# A minibinder against a bacterial carrier domain

The target is a bacterial carrier domain-containing protein, and the sequence used may represent just one domain of it. Its binding site spans short helices and the loops between them, mixing hydrophobic and charged side chains.

Target sequence: MTDTNYRQDIRSFLENFIGEEDFADEDDIFELGLVSSLMAMQLVLYVEKTLAIRVESEDLDLDNFRSIARMDTFMRARSVSANG

Starting design, a 94-residue minibinder: SNNLSLEEFAALLEEFQAELTELIQEAEAIAEEAGATGAERRELASQIFPLLAGAHKISRAAEAGQTEGEEEMEEILEAVEELIEEWEERRDRQ

Backbone model:
């Protein structure tokens, strides 16, 4: 449907908390200490309210949120479901 | 379970969310004081995320007009309090 760059949107949002850090989309941002679980709550709100992706409670899994690449994967799956 | 009004339940939910936020902040601060490694930071996140999922489920149900979930709120807060105790023990062993 849309050619959305979720990865850049997420990275830009994270940079509001952590500044411009050099990390890969595949890096585990909790293990690296870049974000906390409390920041993850803000990230979920951002995904829901700004990116308009409905986050189900089952999606709130560390594996979905531990890296930009993983968030991109789950968000694309949810975007297709919301449009179908 | 009781027959709370939507307004009464919304107030309860708001108090729950504030308390949960404070407890998660405390758990994370204690882990930092304990010198949590990357693996330990990930471990704490893996313990907290199911609790966030539970809280999110209660909020979604409230948006749909449901006023049940007080027991689950109490269980979630208790679980975070247990995490705090666990991490305090790790810190005190330092």

All structures were computed, and every verdict on binding came from a prediction of interface quality, not a measurement.

The binder's first helix lay beside target S36, S37 and L38, while its second ran past target F30, L60 and L62 toward E48 and R54. Each round applied edits to the best design so far.

## The two helices across the site

The first round, G38P in the binder's second helix, was expected to hurt. Glycine and proline alike only grazed target E31, although binder R41 lost touch with target G33 and binder I24 reached target L38. Proline lacks a backbone NH and may have disturbed the helix.

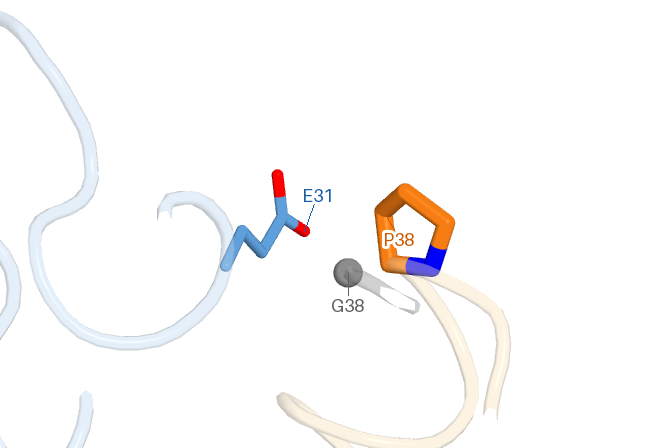
Binder edit G38P near target E31, with the old side chain gray, the new one orange and target residues blue. Only one of the repeated predictions is pictured each time, with dashes for its possible hydrogen bonds; the discussion ignores those that don't recur across predictions.

Next came E28L/A53I/K57L, which was expected to hurt badly. Binder E28 had hydrogen-bonded to target S37 and the backbone of S37 and L38, binder A53 had rested against target L60, and the backbone of binder K57 had bonded to target S57. Afterward, the binder could not be placed reliably. Leucine cannot make glutamate's side-chain hydrogen bonds, a plausible cause, but the three edits were not separated.

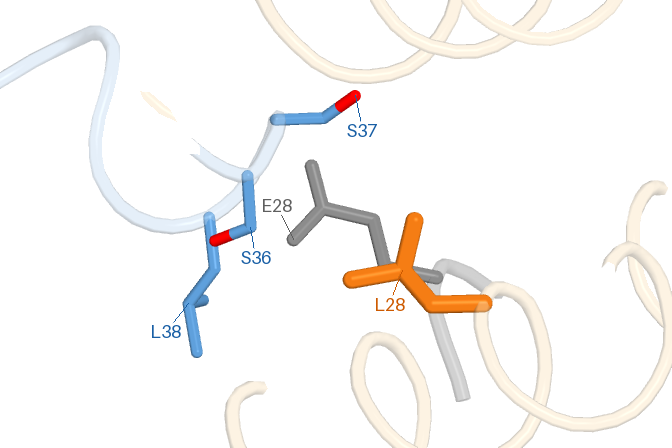
Binder edit E28L with target S36, S37 and L38.

F49H was expected to hurt. Binder F49 had nestled among target F30, A40, L60, D61, L62 and F65. Histidine stayed against L62 and F65 and hydrogen-bonded to target S37 and the L60 backbone, but left F30, A40 and D61. The new bonds apparently did not repay the loss of hydrophobic packing.

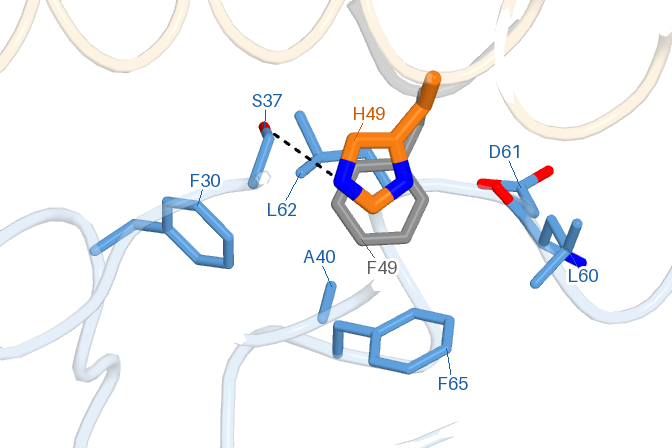
Binder edit F49H with target F30, S37, A40, L60, D61, L62 and F65.

With S46A, predicted binding was essentially unchanged, and the edit was not kept. Both side chains only brushed target L62, suggesting that the serine hydroxyl contributed little.

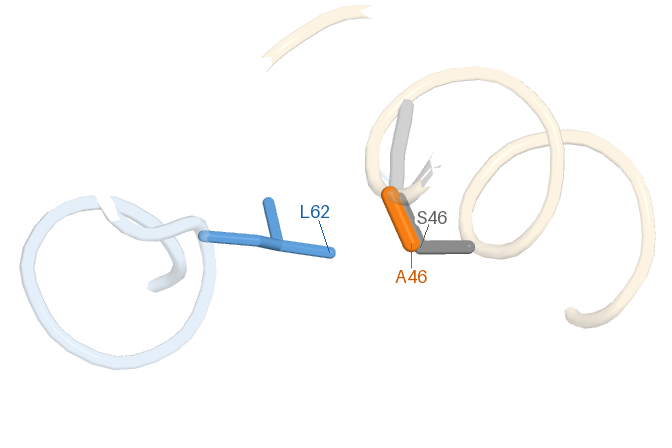
Binder edit S46A beside target L62.

## Around the target's serines

E28D was expected to help, and it was carried forward. Aspartate preserved glutamate's hydrogen bonds to target S37 and the backbone of S37 and L38, and added one to target S36. Binder I24 also came against target S37 and L38, although binder R41 and A45 lost contacts.

Serine hydroxyls and exposed backbone NH groups near the start of a helix are natural partners for a carboxylate. Being one carbon shorter, aspartate probably reached them while letting the binder's first helix sit closer.

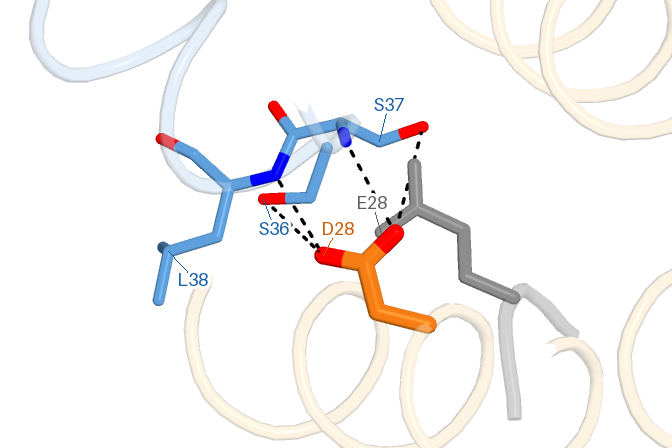
Binder edit E28D with target S36, S37 and L38.

The following round, I24L, was also expected to help and joined E28D in the best design so far. Leucine retained isoleucine's contacts with target S37 and L38 and extended to M41. Binder T21 now met target L38, and binder L52 met target A40. Leucine branches farther from the backbone than isoleucine, which may have suited this hydrophobic surface.

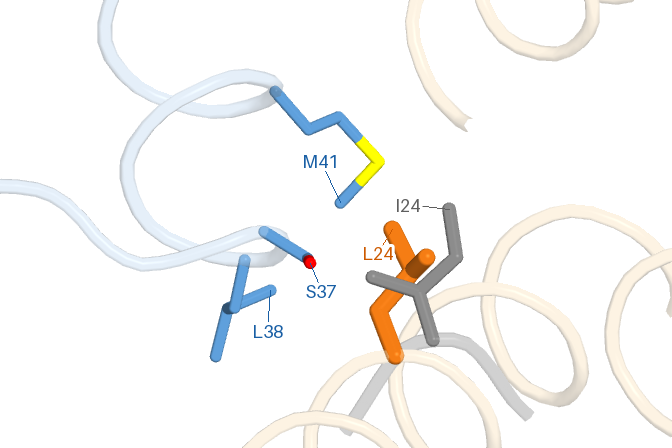
Binder edit I24L with target S37, L38 and M41.

T21L/D28E/E68L was expected to hurt severely. Binder residue 21 shifted from target L38 to M41, while residue 68 made no lasting target contact in either form. Glutamate at binder position 28 still touched target S36 but made none of aspartate's hydrogen bonds, and binder L24 left target S37 and M41. The lost bonds were a likely cause, though this round alone could not assign blame.

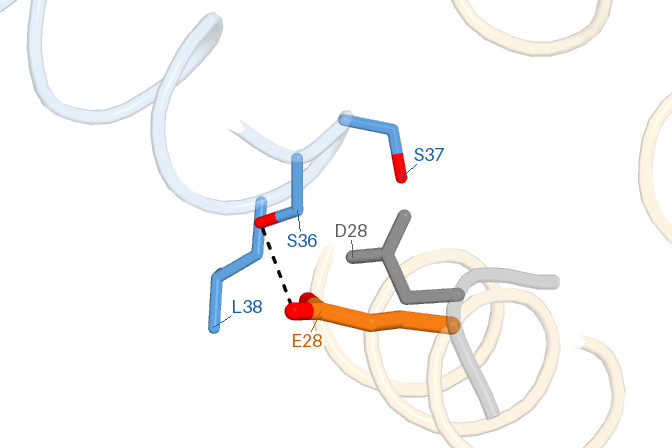
Binder edit D28E with target S36, S37 and L38.

## The hydrophobic pocket and its polar neighbors

A large predicted loss came with F49I. Isoleucine still touched target F30, L60, D61 and L62, but lost phenylalanine's contacts with A40 and F65, and binder A45 parted from target L62. Together with the histidine result, this suggested that the pocket needed both the size and the nonpolar surface of a phenyl ring.

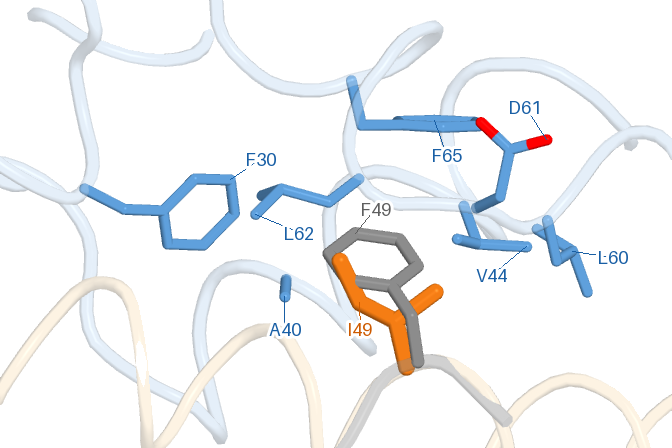
Binder edit F49I with target F30, A40, V44, L60, D61, L62 and F65.

D28E, this time alone, was expected to hurt a great deal. Glutamate kept the hydrogen bonds to target S37 but lacked those to S36 and the L38 backbone. Binder L24 also lost target L38, and binder L52 lost target A40. The charge was the same, so the extra length was the likely problem. This edit could by itself have accounted for the earlier loss with T21L/D28E/E68L.

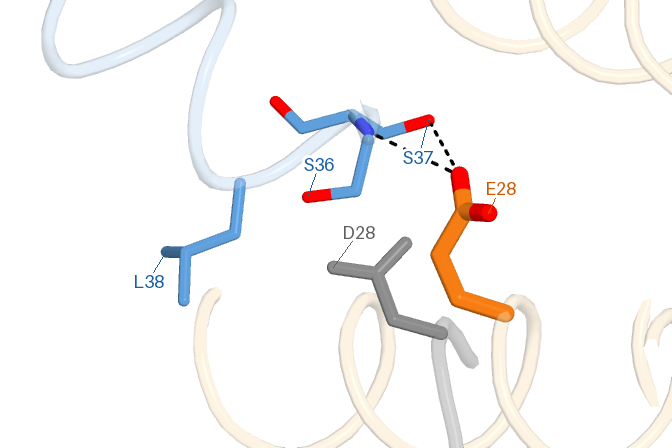
Binder edit D28E on its own, with target S36, S37 and L38.

The combination R41N/L52N/E63K was expected to hurt badly. Binder L52 had lain against target A40 and M41; asparagine kept M41 and bonded to the target S37 backbone, but gave up A40. Binder residue 41 remained peripheral, residue 63 lost its faint contact with target K49, and binder R42 exchanged its salt bridge with target E31 for one with target D63. Putting a polar group on a hydrophobic surface may have been costly, but no edit was isolated.

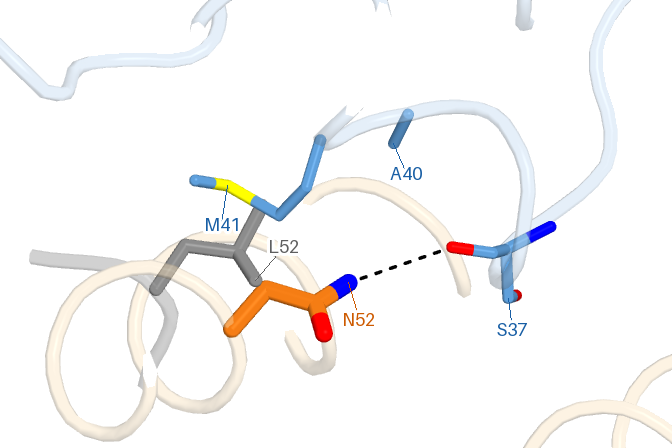
Binder edit L52N with target S37, A40 and M41.

## The charged end of the site

R60W was expected to hurt heavily. Binder R60 had formed a salt bridge with target E48 and a hydrogen bond to the target V55 backbone, despite lying near the like-charged target R54. Tryptophan kept only the contact with R54, and binder F49 lost target L60. Arginine's polar partnerships apparently outweighed any repulsion from its neighbor.

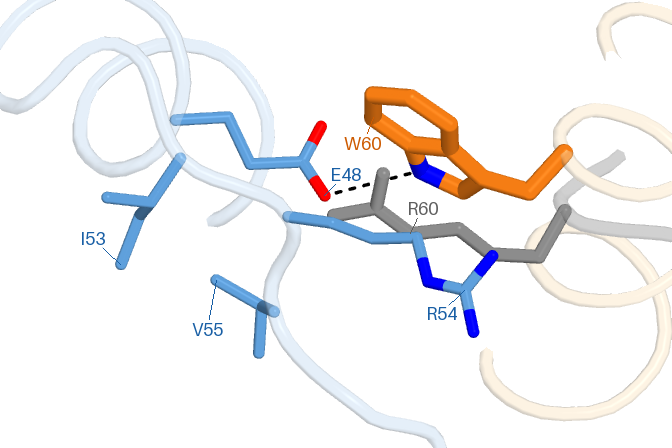
Binder edit R60W with target E48, I53, R54 and V55.

## Between target F30 and L38

The round combining L24H/G38R/I48T was expected to hurt considerably. Binder H24 retained leucine's contacts and added a backbone hydrogen bond to target S37, which binder T48 touched just as isoleucine had. Binder R38 reached target G33 and the L32 backbone, where glycine had only grazed E31. Meanwhile, binder T21 lost target L38 and binder A45 lost target L62. These contacts did not readily explain so large a loss, though replacing two hydrophobic side chains with polar ones may have contributed.

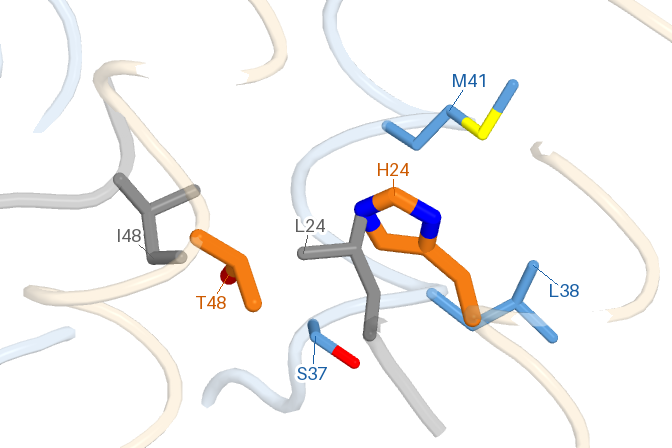
Binder edits L24H and I48T with target S37, L38 and M41.

A45F was expected to hurt. Alanine had fitted against target F30 and L62, and phenylalanine additionally reached target S36 and S37. However, binder L24 lost target L38 and binder I48 lost target S37, as though the ring had crowded its neighbors away.

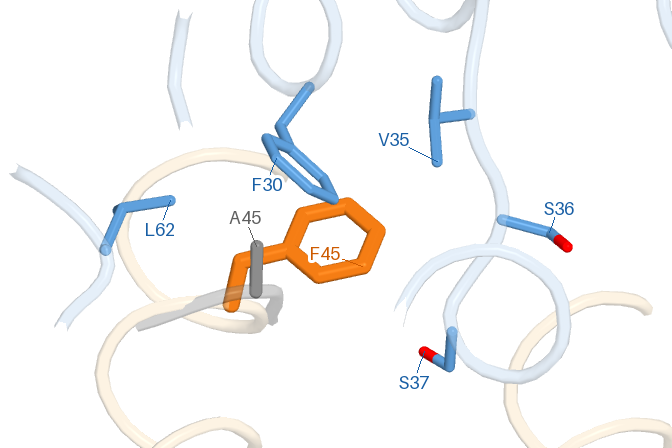
Binder edit A45F with target F30, V35, S36, S37 and L62.

For A45Y, the expected harm was large. Tyrosine touched the same target residues as phenylalanine and added a hydrogen bond to the target V35 backbone, so the contacts alone did not explain the outcome. Both results were consistent with a space too tight for an aromatic ring.

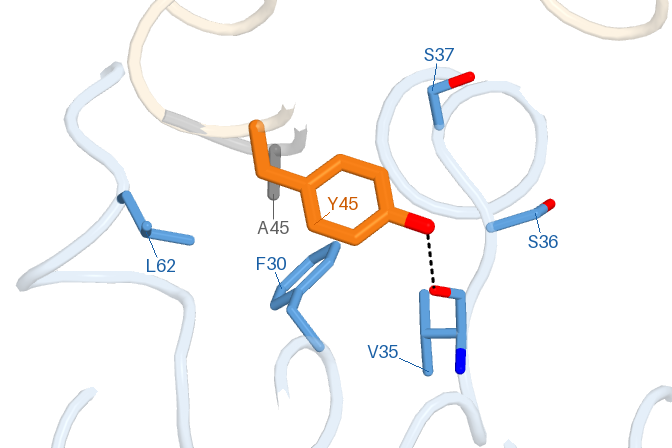
Binder edit A45Y with target F30, V35, S36, S37 and L62.

## Along the binder's first helix

T21E/A27L/I30V was expected to help, and all three edits entered the best design so far. Binder T21 had touched target L38; glutamate also lay along target M41 and hydrogen-bonded to target Q42. Binder L27 brushed target S37, which alanine had not, and binder residue 30 had no stable target contact before or after. Glutamate's carbon chain and polar tip offered the most visible explanation, but T21E was not tested alone.

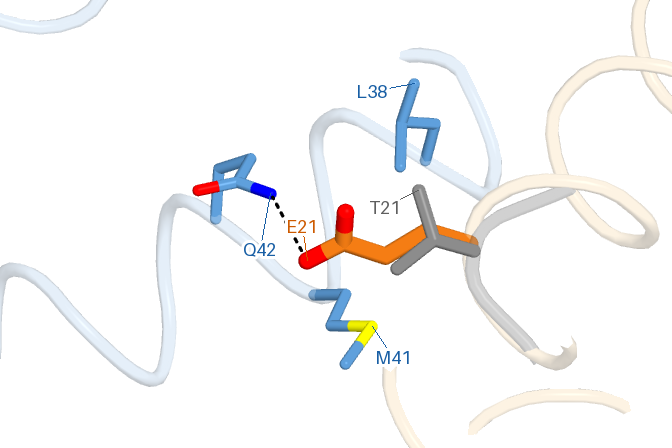
Binder edit T21E with target L38, M41 and Q42.

L27T was expected neither to help nor to hurt appreciably, so leucine stayed. Threonine gave up the faint contact with target S37, suggesting that this contact mattered little.

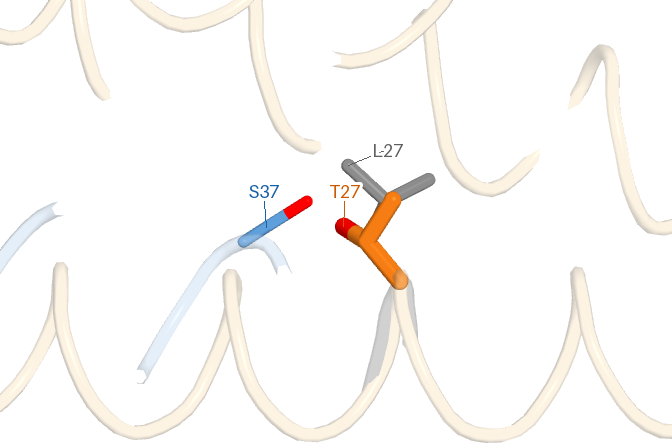
Binder edit L27T near target S37.

## The complete interface

The best design overall carried T21E/I24L/A27L/E28D/I30V, all in the first helix. Its predicted binding was far better than that of the starting design, and its interface was modelled with confidence.

Final design: SNNLSLEEFAALLEEFQAELEELLQELDAVAEEAGATGAERRELASQIFPLLAGAHKISRAAEAGQTEGEEEMEEILEAVEELIEEWEERRDRQ

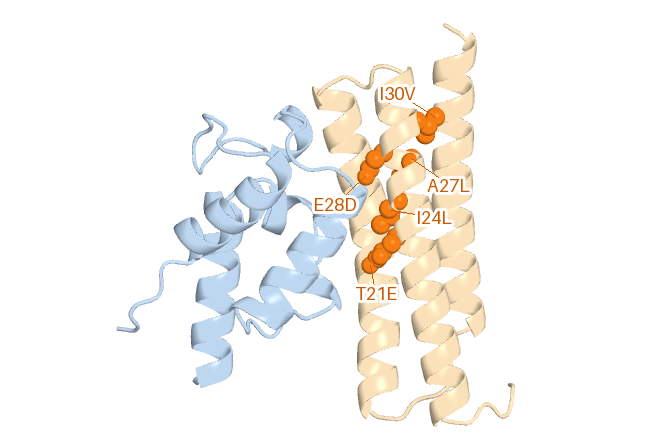
The final complex, with the target pale blue, the binder pale orange and side chains that differ from the start shown as orange spheres.

## What this target wants from a binder

The predictions favored three anchors on the binder. A short carboxylate, D28, engaged target S36, S37 and the L38 backbone. A large nonpolar ring, F49, filled the pocket lined by target F30, A40, L60, L62 and F65. A long, positively charged side chain, R60, paired with target E48 and, in the final design, E56.

Around these, the predictions favored leucine at binder position 24 against target L38 and M41, and a small alanine at position 45. Binder E21 and L52 looked well suited to their surroundings, though the evidence came from combined edits. Binder positions 27 and 46 tolerated the replacements tried.

The predictions argued against lengthening binder residue 28, shrinking residue 49 or making it polar, and placing tryptophan at 60, aromatic rings at 45 or proline at 38. New hydrogen bonds did not reliably improve predicted binding, and side-chain size and shape appeared to matter at least as much.